Biochemist: The target is an AlpA family phage regulatory protein from Sphingomonas.

Target sequence: MSAANRIEGRAGGDAFEPISVRIPTAVAMTGFSRSRIYELIATGEIEIAKDRRSTLILVSSLREAVRRRIVARDLPIG

Starting antibody Fv, numbered sequentially along each chain: VH: DVQLKQSGSSLVQPSQSLSVTCTVSGFSLTSVSVHWVRQSPGKGLEWLGVIRSRGSTLYNAAFISRLSITKDNSKSQVFFKMNSLQARDTAIYYCARQDVRIGGPIGMDYWGQGTSVTVSS VL: DIQVTQTPSSLSASLGGKVTITCKTSQDVLDLLAWYQHKPGKGPRLLIHYASRLAPGIPSRFSGSGSGRDYSFSISNLEPEDIATYYCLQMILEWTFGGGTKLEIK

Co-folded model of the target and the binder:
Amino acid sequence: MSAANRIEGRAGGDAFEPISVRIPTAVAMTGFSRSRIYELIATGEIEIAKDRRSTLILVSSLREAVRRRIVARDLPIG
Amino acid sequence: DVQLKQSGSSLVQPSQSLSVTCTVSGFSLTSVSVHWVRQSPGKGLEWLGVIRSRGSTLYNAAFISRLSITKDNSKSQVFFKMNSLQARDTAIYYCARQDVRIGGPIGMDYWGQGTSVTVSS
Amino acid sequence: DIQVTQTPSSLSASLGGKVTITCKTSQDVLDLLAWYQHKPGKGPRLLIHYASRLAPGIPSRFSGSGSGRDYSFSISNLEPEDIATYYCLQMILEWTFGGGTKLEIK
């Protein structure tokens, strides 16, 4: 079975994670403020696509941004 | 050595397409965003779009119907294509790097040398 | 679309003087605003990011301030190398440059 090619437009099962989310959902999922989400989009860490007027955040980029904060430590201001 | 090298200058006839290749070195395309900006006599600098580290794109709405940015990470190349050029599209076209890192500067830090594009009949 | 209005479009000033350039945006850009210097024959140079932070290697005679929809950029102790065109850049989603300010030293 080639699941990637089996049915275009056919939704996967409940085990599939969302490919993208809207900004309010990204805020809720991560605990980042709305301002912080826009900042991370501007720095290029969080990737987006536009659907008409809606901004869709690529979930894989959102996860990586959170992961980097978990393993990264802030350096002293110096 | 961080470098962005662009394909050379073009003379383009009206309604034709522009293709510019930006070849990068000193960094991986999987760790940066690459932006395209043009400088025209009438409008100064104008942001055209971006291809991000994971391959997603965002375009200036004024250009979205005729602009395509793609890349090949293994060849360290970014491809800019713009269709249906007219005289007002005469400009210098730049690719520019934005390094994606925690605590880094926001914005474009390294720029290609520019590709001069003249649209004439 | 976020509209960016940069004023003035041109400036003339004396060596050692100070100039100020402003950018107004049509909506709050959350301090996601940068200032660039552009000289003929060269790519633009990042001076200020996050509205007020100096980019690496930029002298402190360059400064930025503002918030919300109103931002300012200043150059103190003007030097001949400061002859350039200056641009603000807003970075909410689709990026937008201001119209530019051509600085001349008299």
């Amino acid at each position: 079975m080639s699941a990637a090619n089996r049915i275009e437009g056919r939704a996967g099962g409940d085990a599939f994670e969302p490919i993208s989310v809207r900004i309010p959902t990204a805020v809720a999922m991560t605990g980042f403020s709305r301002s912080r989400i826009y900042e991370l989009i501007a720095t290029g860490e969080i990737e987006i696509a536009k659907d008409r007027r809606s901004t869709l955040i690529l979930v894989s980029s959102l996860r990586e941004a959170v992961r980097r904060r978990i393993v990264a430590r802030d350096l002293p201001i110096g | 050595d961080v470098q962005l090298k662009q394909s050379g200058s073009s003379l383009v006839q009206p309604s034709q397409s522009l293709s510019v290749t930006c070849t990068v070195s000193g960094f991986s395309l999987t760790s940066v965003s690459v932006h395209w900006v043009r400088q025209s006599p009438g409008k100064g600098l104008e942001w055209l779009g971006v291809i991000r580290s994971r391959g997603s794109t965002l375009y200036n709405a004024a250009f979205i119907s005729r602009l395509s940015i793609t890349k090949d990470n293994s060849k360290s190349q970014v491809f800019f294509k713009m269709n249906s050029l007219q005289a007002r599209d005469t400009a210098i076209y730049y690719c520019a790097r934005q390094d994606v890192r925690i605590g880094g500067p926001i914005g474009m830090d390294y720029w290609g040398q520019g590709t001069s594009v003249t649209v004439s009949s | 679309d976020i509209q960016v209005t940069q004023t003035p479009s041109s400036l003339s000033a004396s060596l050692g003087g100070k100039v100020t350039i402003t950018c107004k945006t049509s909506q709050d850009v959350l301090d996601l605003l940068a200032w660039y210097q552009h000289k003929p024959g060269k790519g633009p140079r990042l001076l200020i990011h996050y509205a007020s932070r100096l980019a690496p290697g930029i002298p402190s005679r360059f400064s930025g301030s503002g918030s919300g929809r109103d931002y300012s950029f200043s150059i103190s102790n003007l030097e001949p190398e400061d002859i350039a065109t200056y641009y603000c850049l807003q970075m909410i989603l689709e990026w937008t440059f201001g119209g530019g300010t051509k600085l001349e030293i008299k």

Structural biologist: All structures and binding effects here are computational predictions, not experimental measurements.

Biochemist: The first step is H:S56T/H:V100R, in the heavy chain's CDR-H2 and CDR-H3. What happens?

Structural biologist: Predicted affinity rises, and both changes carry forward. H:Thr56 keeps serine's hydrogen bond to the target's Glu47 and adds packing there. H:Arg100, like valine, lies against target Gly44 and Glu45, but adds a backbone hydrogen bond to Arg68 despite their like charges. Neither change can be credited alone.

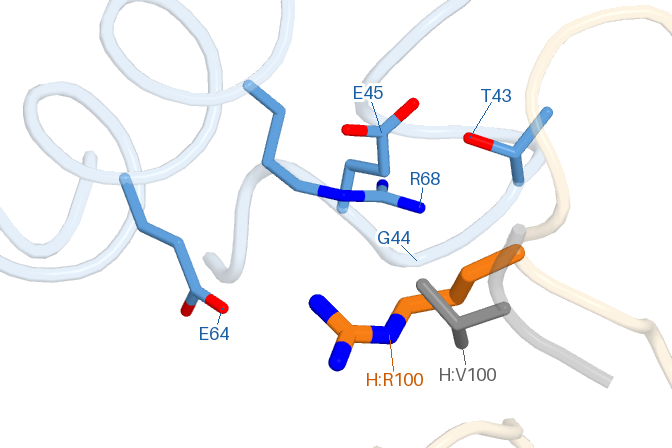
H:V100R near Gly44, Glu45 and Arg68, with the old side chain gray, the new one orange and target residues blue. Throughout, dashed lines are the polar contacts of just the one model drawn; only those that persist from model to model count as bonds in the text.

Biochemist: What about H:T56H?

Structural biologist: A large predicted loss. Histidine still hydrogen-bonds to Glu47 but gives up threonine's packing, and H:Arg100 loses its bond to Arg68. A compact side chain probably fits better.

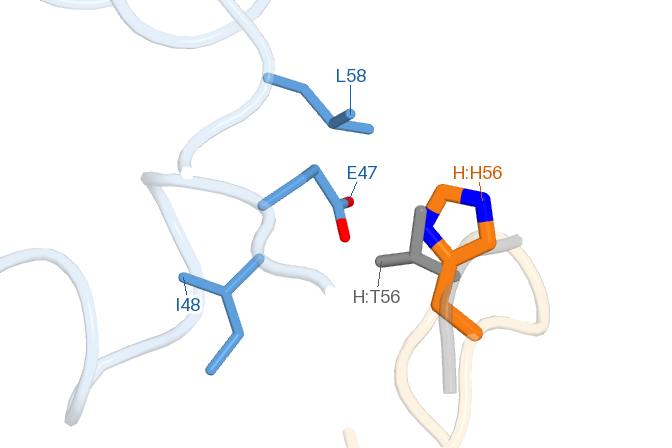
H:T56H with target Glu47, Ile48 and Leu58.

Biochemist: And H:R100D/H:I102E, both in CDR-H3?

Structural biologist: The calculation strongly disfavors them, and the pose shifts. H:Asp100 loses arginine's contacts and only grazes Thr43. Position 102 trades packing against Arg68 and Arg69 for salt bridges with Arg36 and Arg69, but sits near Glu45. These acids may suit a patch of mixed charge poorly.

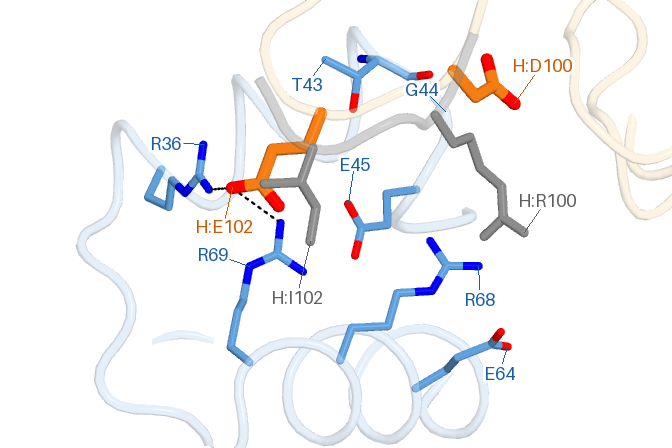
H:R100D/H:I102E with target Arg36, Glu45, Arg68 and Arg69.

Biochemist: How does H:S53N/H:R100T fare?

Structural biologist: Predicted affinity falls sharply. In CDR-H2, asparagine loses serine's hydrogen bond to Glu47, while H:Thr100 touches Gly44 but no longer Glu45 or Arg68. Either change could be responsible.

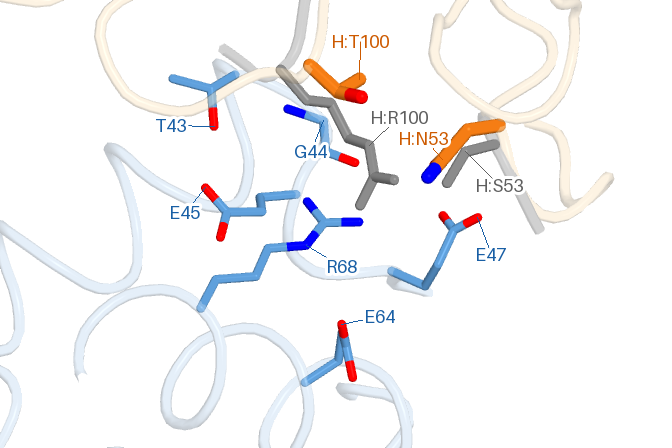
H:S53N/H:R100T with target Gly44, Glu45, Glu47 and Arg68.

Biochemist: What does H:R54P do in CDR-H2?

Structural biologist: It is far inferior by the score. H:Arg54 has a backbone hydrogen bond to Glu47, contacts with Ser60 and Ser61, and a salt bridge with Glu64. Proline merely rests against Glu47. It has no backbone NH to donate and may also distort the loop.

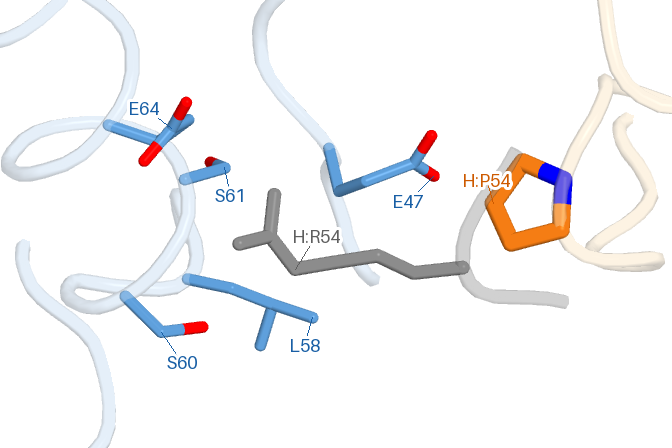
H:R54P with target Glu47, Ser60, Ser61 and Glu64.

Biochemist: What about L:Y50F, in the light chain's CDR-L2?

Structural biologist: A predicted loss. Tyrosine only brushes Ser35 and Glu39 in this design, while phenylalanine settles against Glu39. However, H:Ile106 loses contact with Glu39, and L:Trp95 with Ala42. The hydroxyl may suit this acidic helix position, though the contacts give no clear explanation.

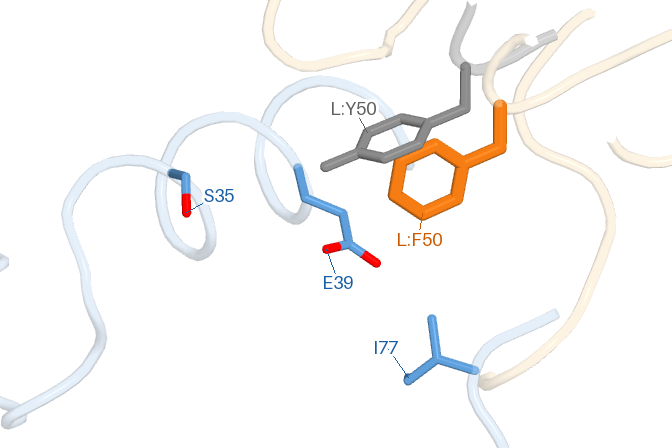
L:Y50F with target Ser35 and Glu39.

Biochemist: And L:L93R, in CDR-L3?

Structural biologist: It is heavily disfavored by the calculation, and no reliable pose emerges. Leucine nestles against Tyr38 and Ile41 on a target helix, a hydrophobic patch that probably accommodates a long, charged side chain badly.

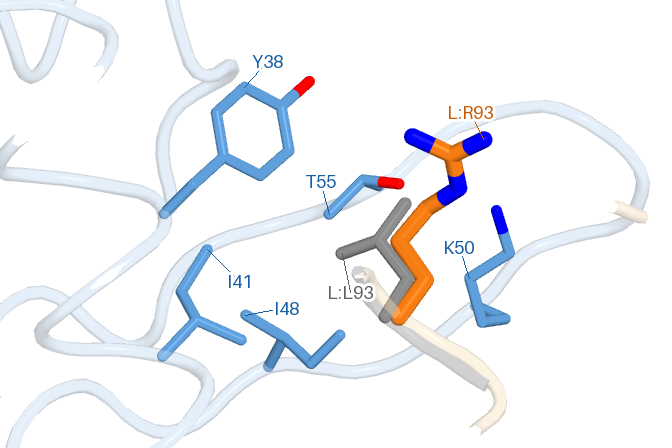
L:L93R overlaid on the earlier design's pose, with target Tyr38, Ile41 and Lys50.

Biochemist: How does H:S53R compare with the best design so far?

Structural biologist: It is inferior by the score. Arginine exchanges the hydrogen bond to Glu47 for a salt bridge with Glu64, while H:Arg100 loses contact with Gly44. Its bulk may cost more than the charge pairing returns.

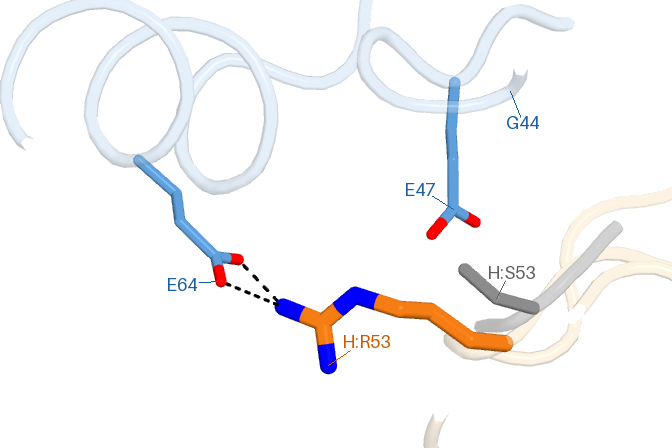
H:S53R with target Gly44, Glu47 and Glu64.

Biochemist: Next is H:T56K/L:L32F, the latter in CDR-L1.

Structural biologist: Predicted affinity drops steeply, and the complex cannot be modelled with confidence. The changes replace threonine at Glu47 and leucine against Tyr38 and Glu39. Both add bulk, so crowding is plausible, but their effects cannot be separated.

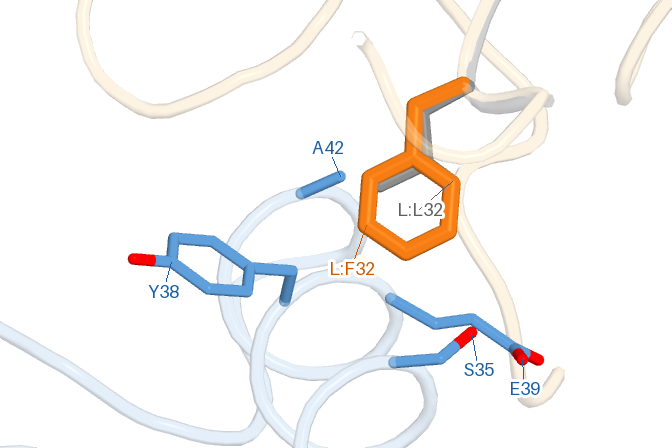
L:L32F overlaid on the earlier design's pose, with target Tyr38, Glu39 and Ala42.

Biochemist: What comes of H:S53D?

Structural biologist: A large predicted loss. Where serine hydrogen-bonds to Glu47, aspartate brings a like charge close, and neighboring H:Arg54 loses its backbone bond to that glutamate. Repulsion is the likely cause.

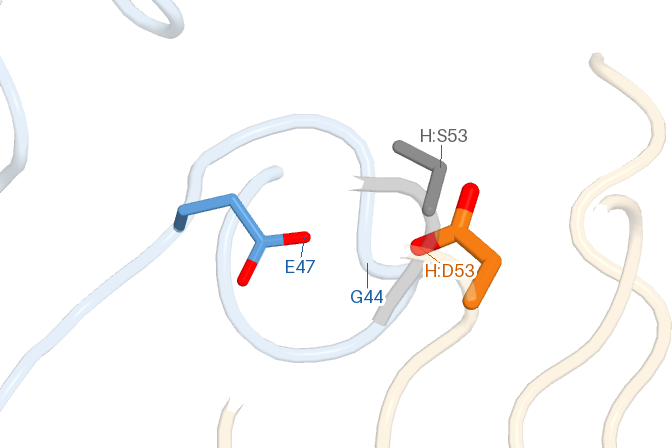
H:S53D with target Gly44 and Glu47.

Biochemist: And H:R54L?

Structural biologist: The calculation favors it, so it joins the best design so far. Leucine keeps the backbone hydrogen bond and packing with Glu47. The Glu64 salt bridge and the Ser60 and Ser61 contacts go, as does the side-chain bond from H:Ser53 to Glu47. Comparison with proline suggests that the backbone bond matters more than the charge, though the contacts don't explain why leucine surpasses arginine.

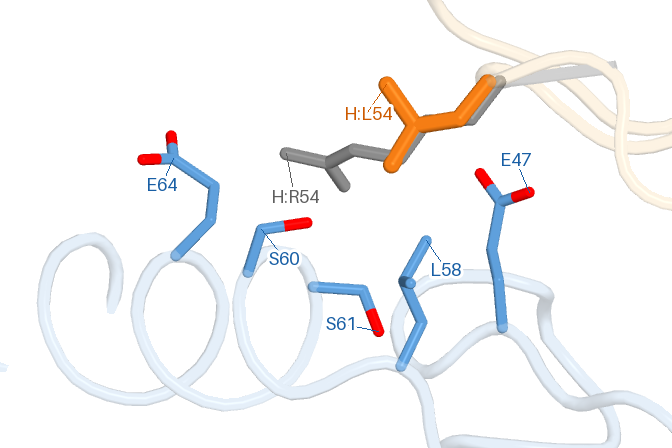
H:R54L with target Glu47, Leu58, Ser61 and Glu64.

Biochemist: What about H:Q98T, in CDR-H3?

Structural biologist: Predicted affinity falls. Glutamine and the shorter threonine both touch Thr43, so the contacts leave this result unexplained.

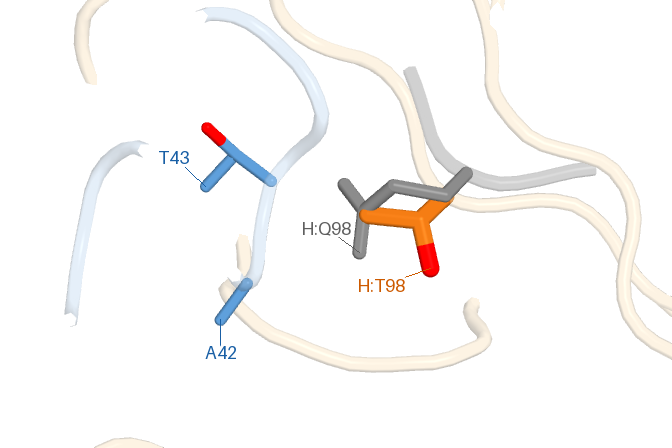
H:Q98T with target Ala42 and Thr43.

Biochemist: What does H:R52Y do in CDR-H2?

Structural biologist: It brings a predicted gain and is kept. Arginine lies against Glu47 and hydrogen-bonds to the Ile48 backbone. Tyrosine gives up that bond but spreads across Gly44, Glu47 and Ile48, while H:Leu54 picks up Ser61 and H:Leu58 reaches Ile48. A broad, flat ring seems to suit the surface where the target's loop enters a strand.

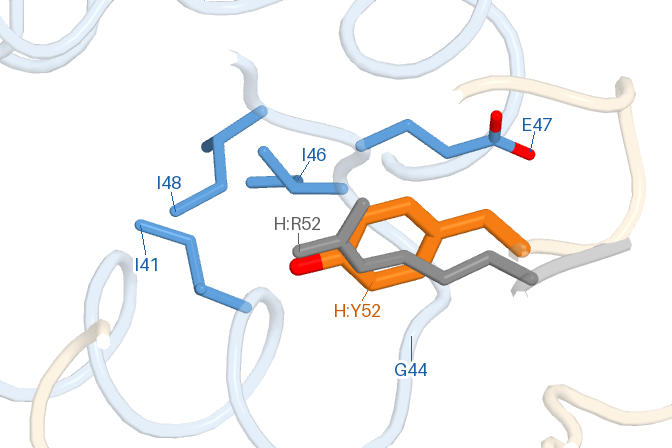
H:R52Y with target Gly44, Glu47 and Ile48.

Biochemist: And L:W95V, in CDR-L3?

Structural biologist: That is disfavored by the calculation. Tryptophan touches Ala42, whereas valine, presumably too short, makes no lasting contact with the target. H:Ile106 takes up Ala42 but leaves Thr43.

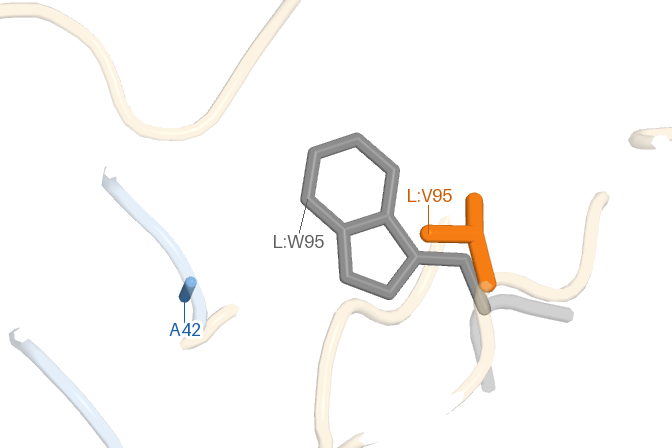
L:W95V with target Ala42.

Biochemist: How does H:Y52L/H:S53T fare?

Structural biologist: It is much inferior by the score. Of tyrosine's contacts, leucine retains only Ile48. H:Thr53 bonds to the Gly44 backbone, replacing serine's backbone bond to Glu47. A looser hold on Glu47 may be the cost, though neither change is isolated.

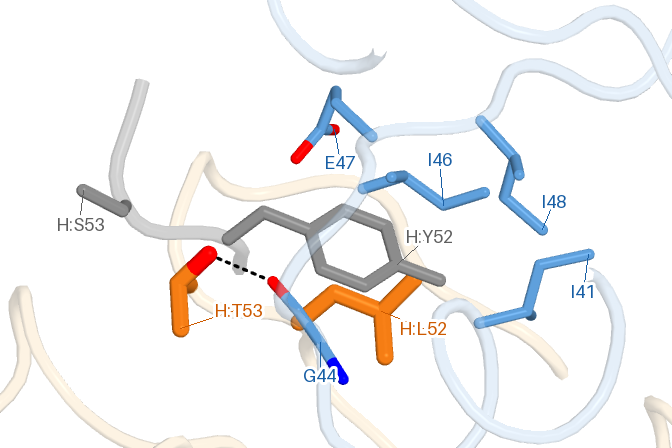
H:Y52L/H:S53T with target Gly44, Glu47 and Ile48.

Biochemist: What about H:Y52D/L:Y50L?

Structural biologist: A large predicted loss, with no dependable pose. Aspartate would put a negative charge near Glu47 in place of the ring. Leucine cannot make the hydrogen bond that L:Tyr50 forms with Glu39 in the best design so far. Either could contribute.

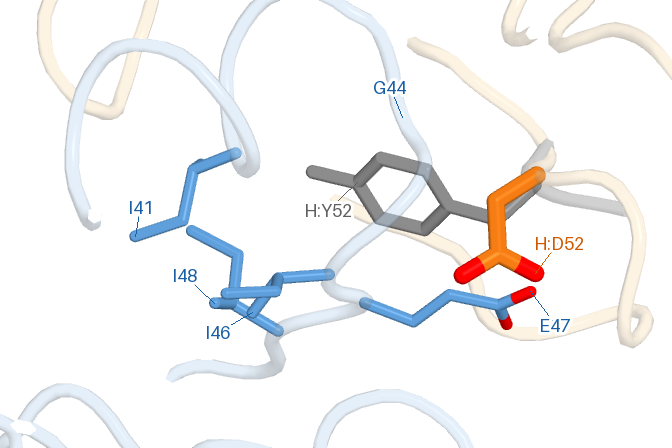
H:Y52D overlaid on the earlier design's pose, with target Gly44, Glu47 and Ile48.

Biochemist: Which design is best overall?

Structural biologist: The one carrying H:R52Y/H:R54L/H:S56T/H:V100R. Its predicted affinity is far above that of the start, and its interface is modelled confidently.

Final sequence: VH: DVQLKQSGSSLVQPSQSLSVTCTVSGFSLTSVSVHWVRQSPGKGLEWLGVIYSLGTTLYNAAFISRLSITKDNSKSQVFFKMNSLQARDTAIYYCARQDRRIGGPIGMDYWGQGTSVTVSS VL: DIQVTQTPSSLSASLGGKVTITCKTSQDVLDLLAWYQHKPGKGPRLLIHYASRLAPGIPSRFSGSGSGRDYSFSISNLEPEDIATYYCLQMILEWTFGGGTKLEIK

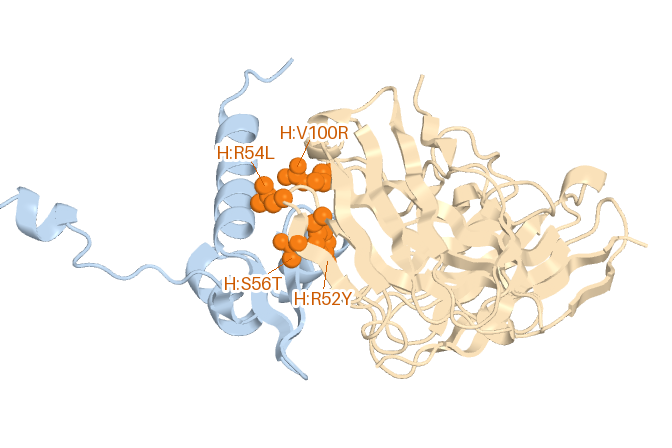
The final complex, with the target pale blue, the binder pale orange and side chains that differ from the start as orange spheres.

Biochemist: So what does this target want from a binder?

Structural biologist: The predictions favor a close fit around the strand bearing Glu47 and Ile48. That means an aromatic ring at H:Tyr52, a small neutral residue at H:Ser53, a hydrophobic side chain with an available backbone NH at H:Leu54, and a compact hydrogen-bonding one at H:Thr56.

On the helix from Tyr38 to Thr43, they favor keeping hydrophobic L:Leu93, large L:Trp95, hydroxyl-bearing L:Tyr50 and glutamine at H:Gln98. L:Leu32 there, and H:Arg100 and H:Ile102 near Arg68, also belong to the preferred interface, though they change only in pairs.

The predictions argue against an acid beside Glu47, proline at H:54, bulkier residues at H:53 or H:56, and arginine against Tyr38 and Ile41. A new salt bridge is no guarantee of a predicted gain, and packing with preserved backbone hydrogen bonds appears to count for more.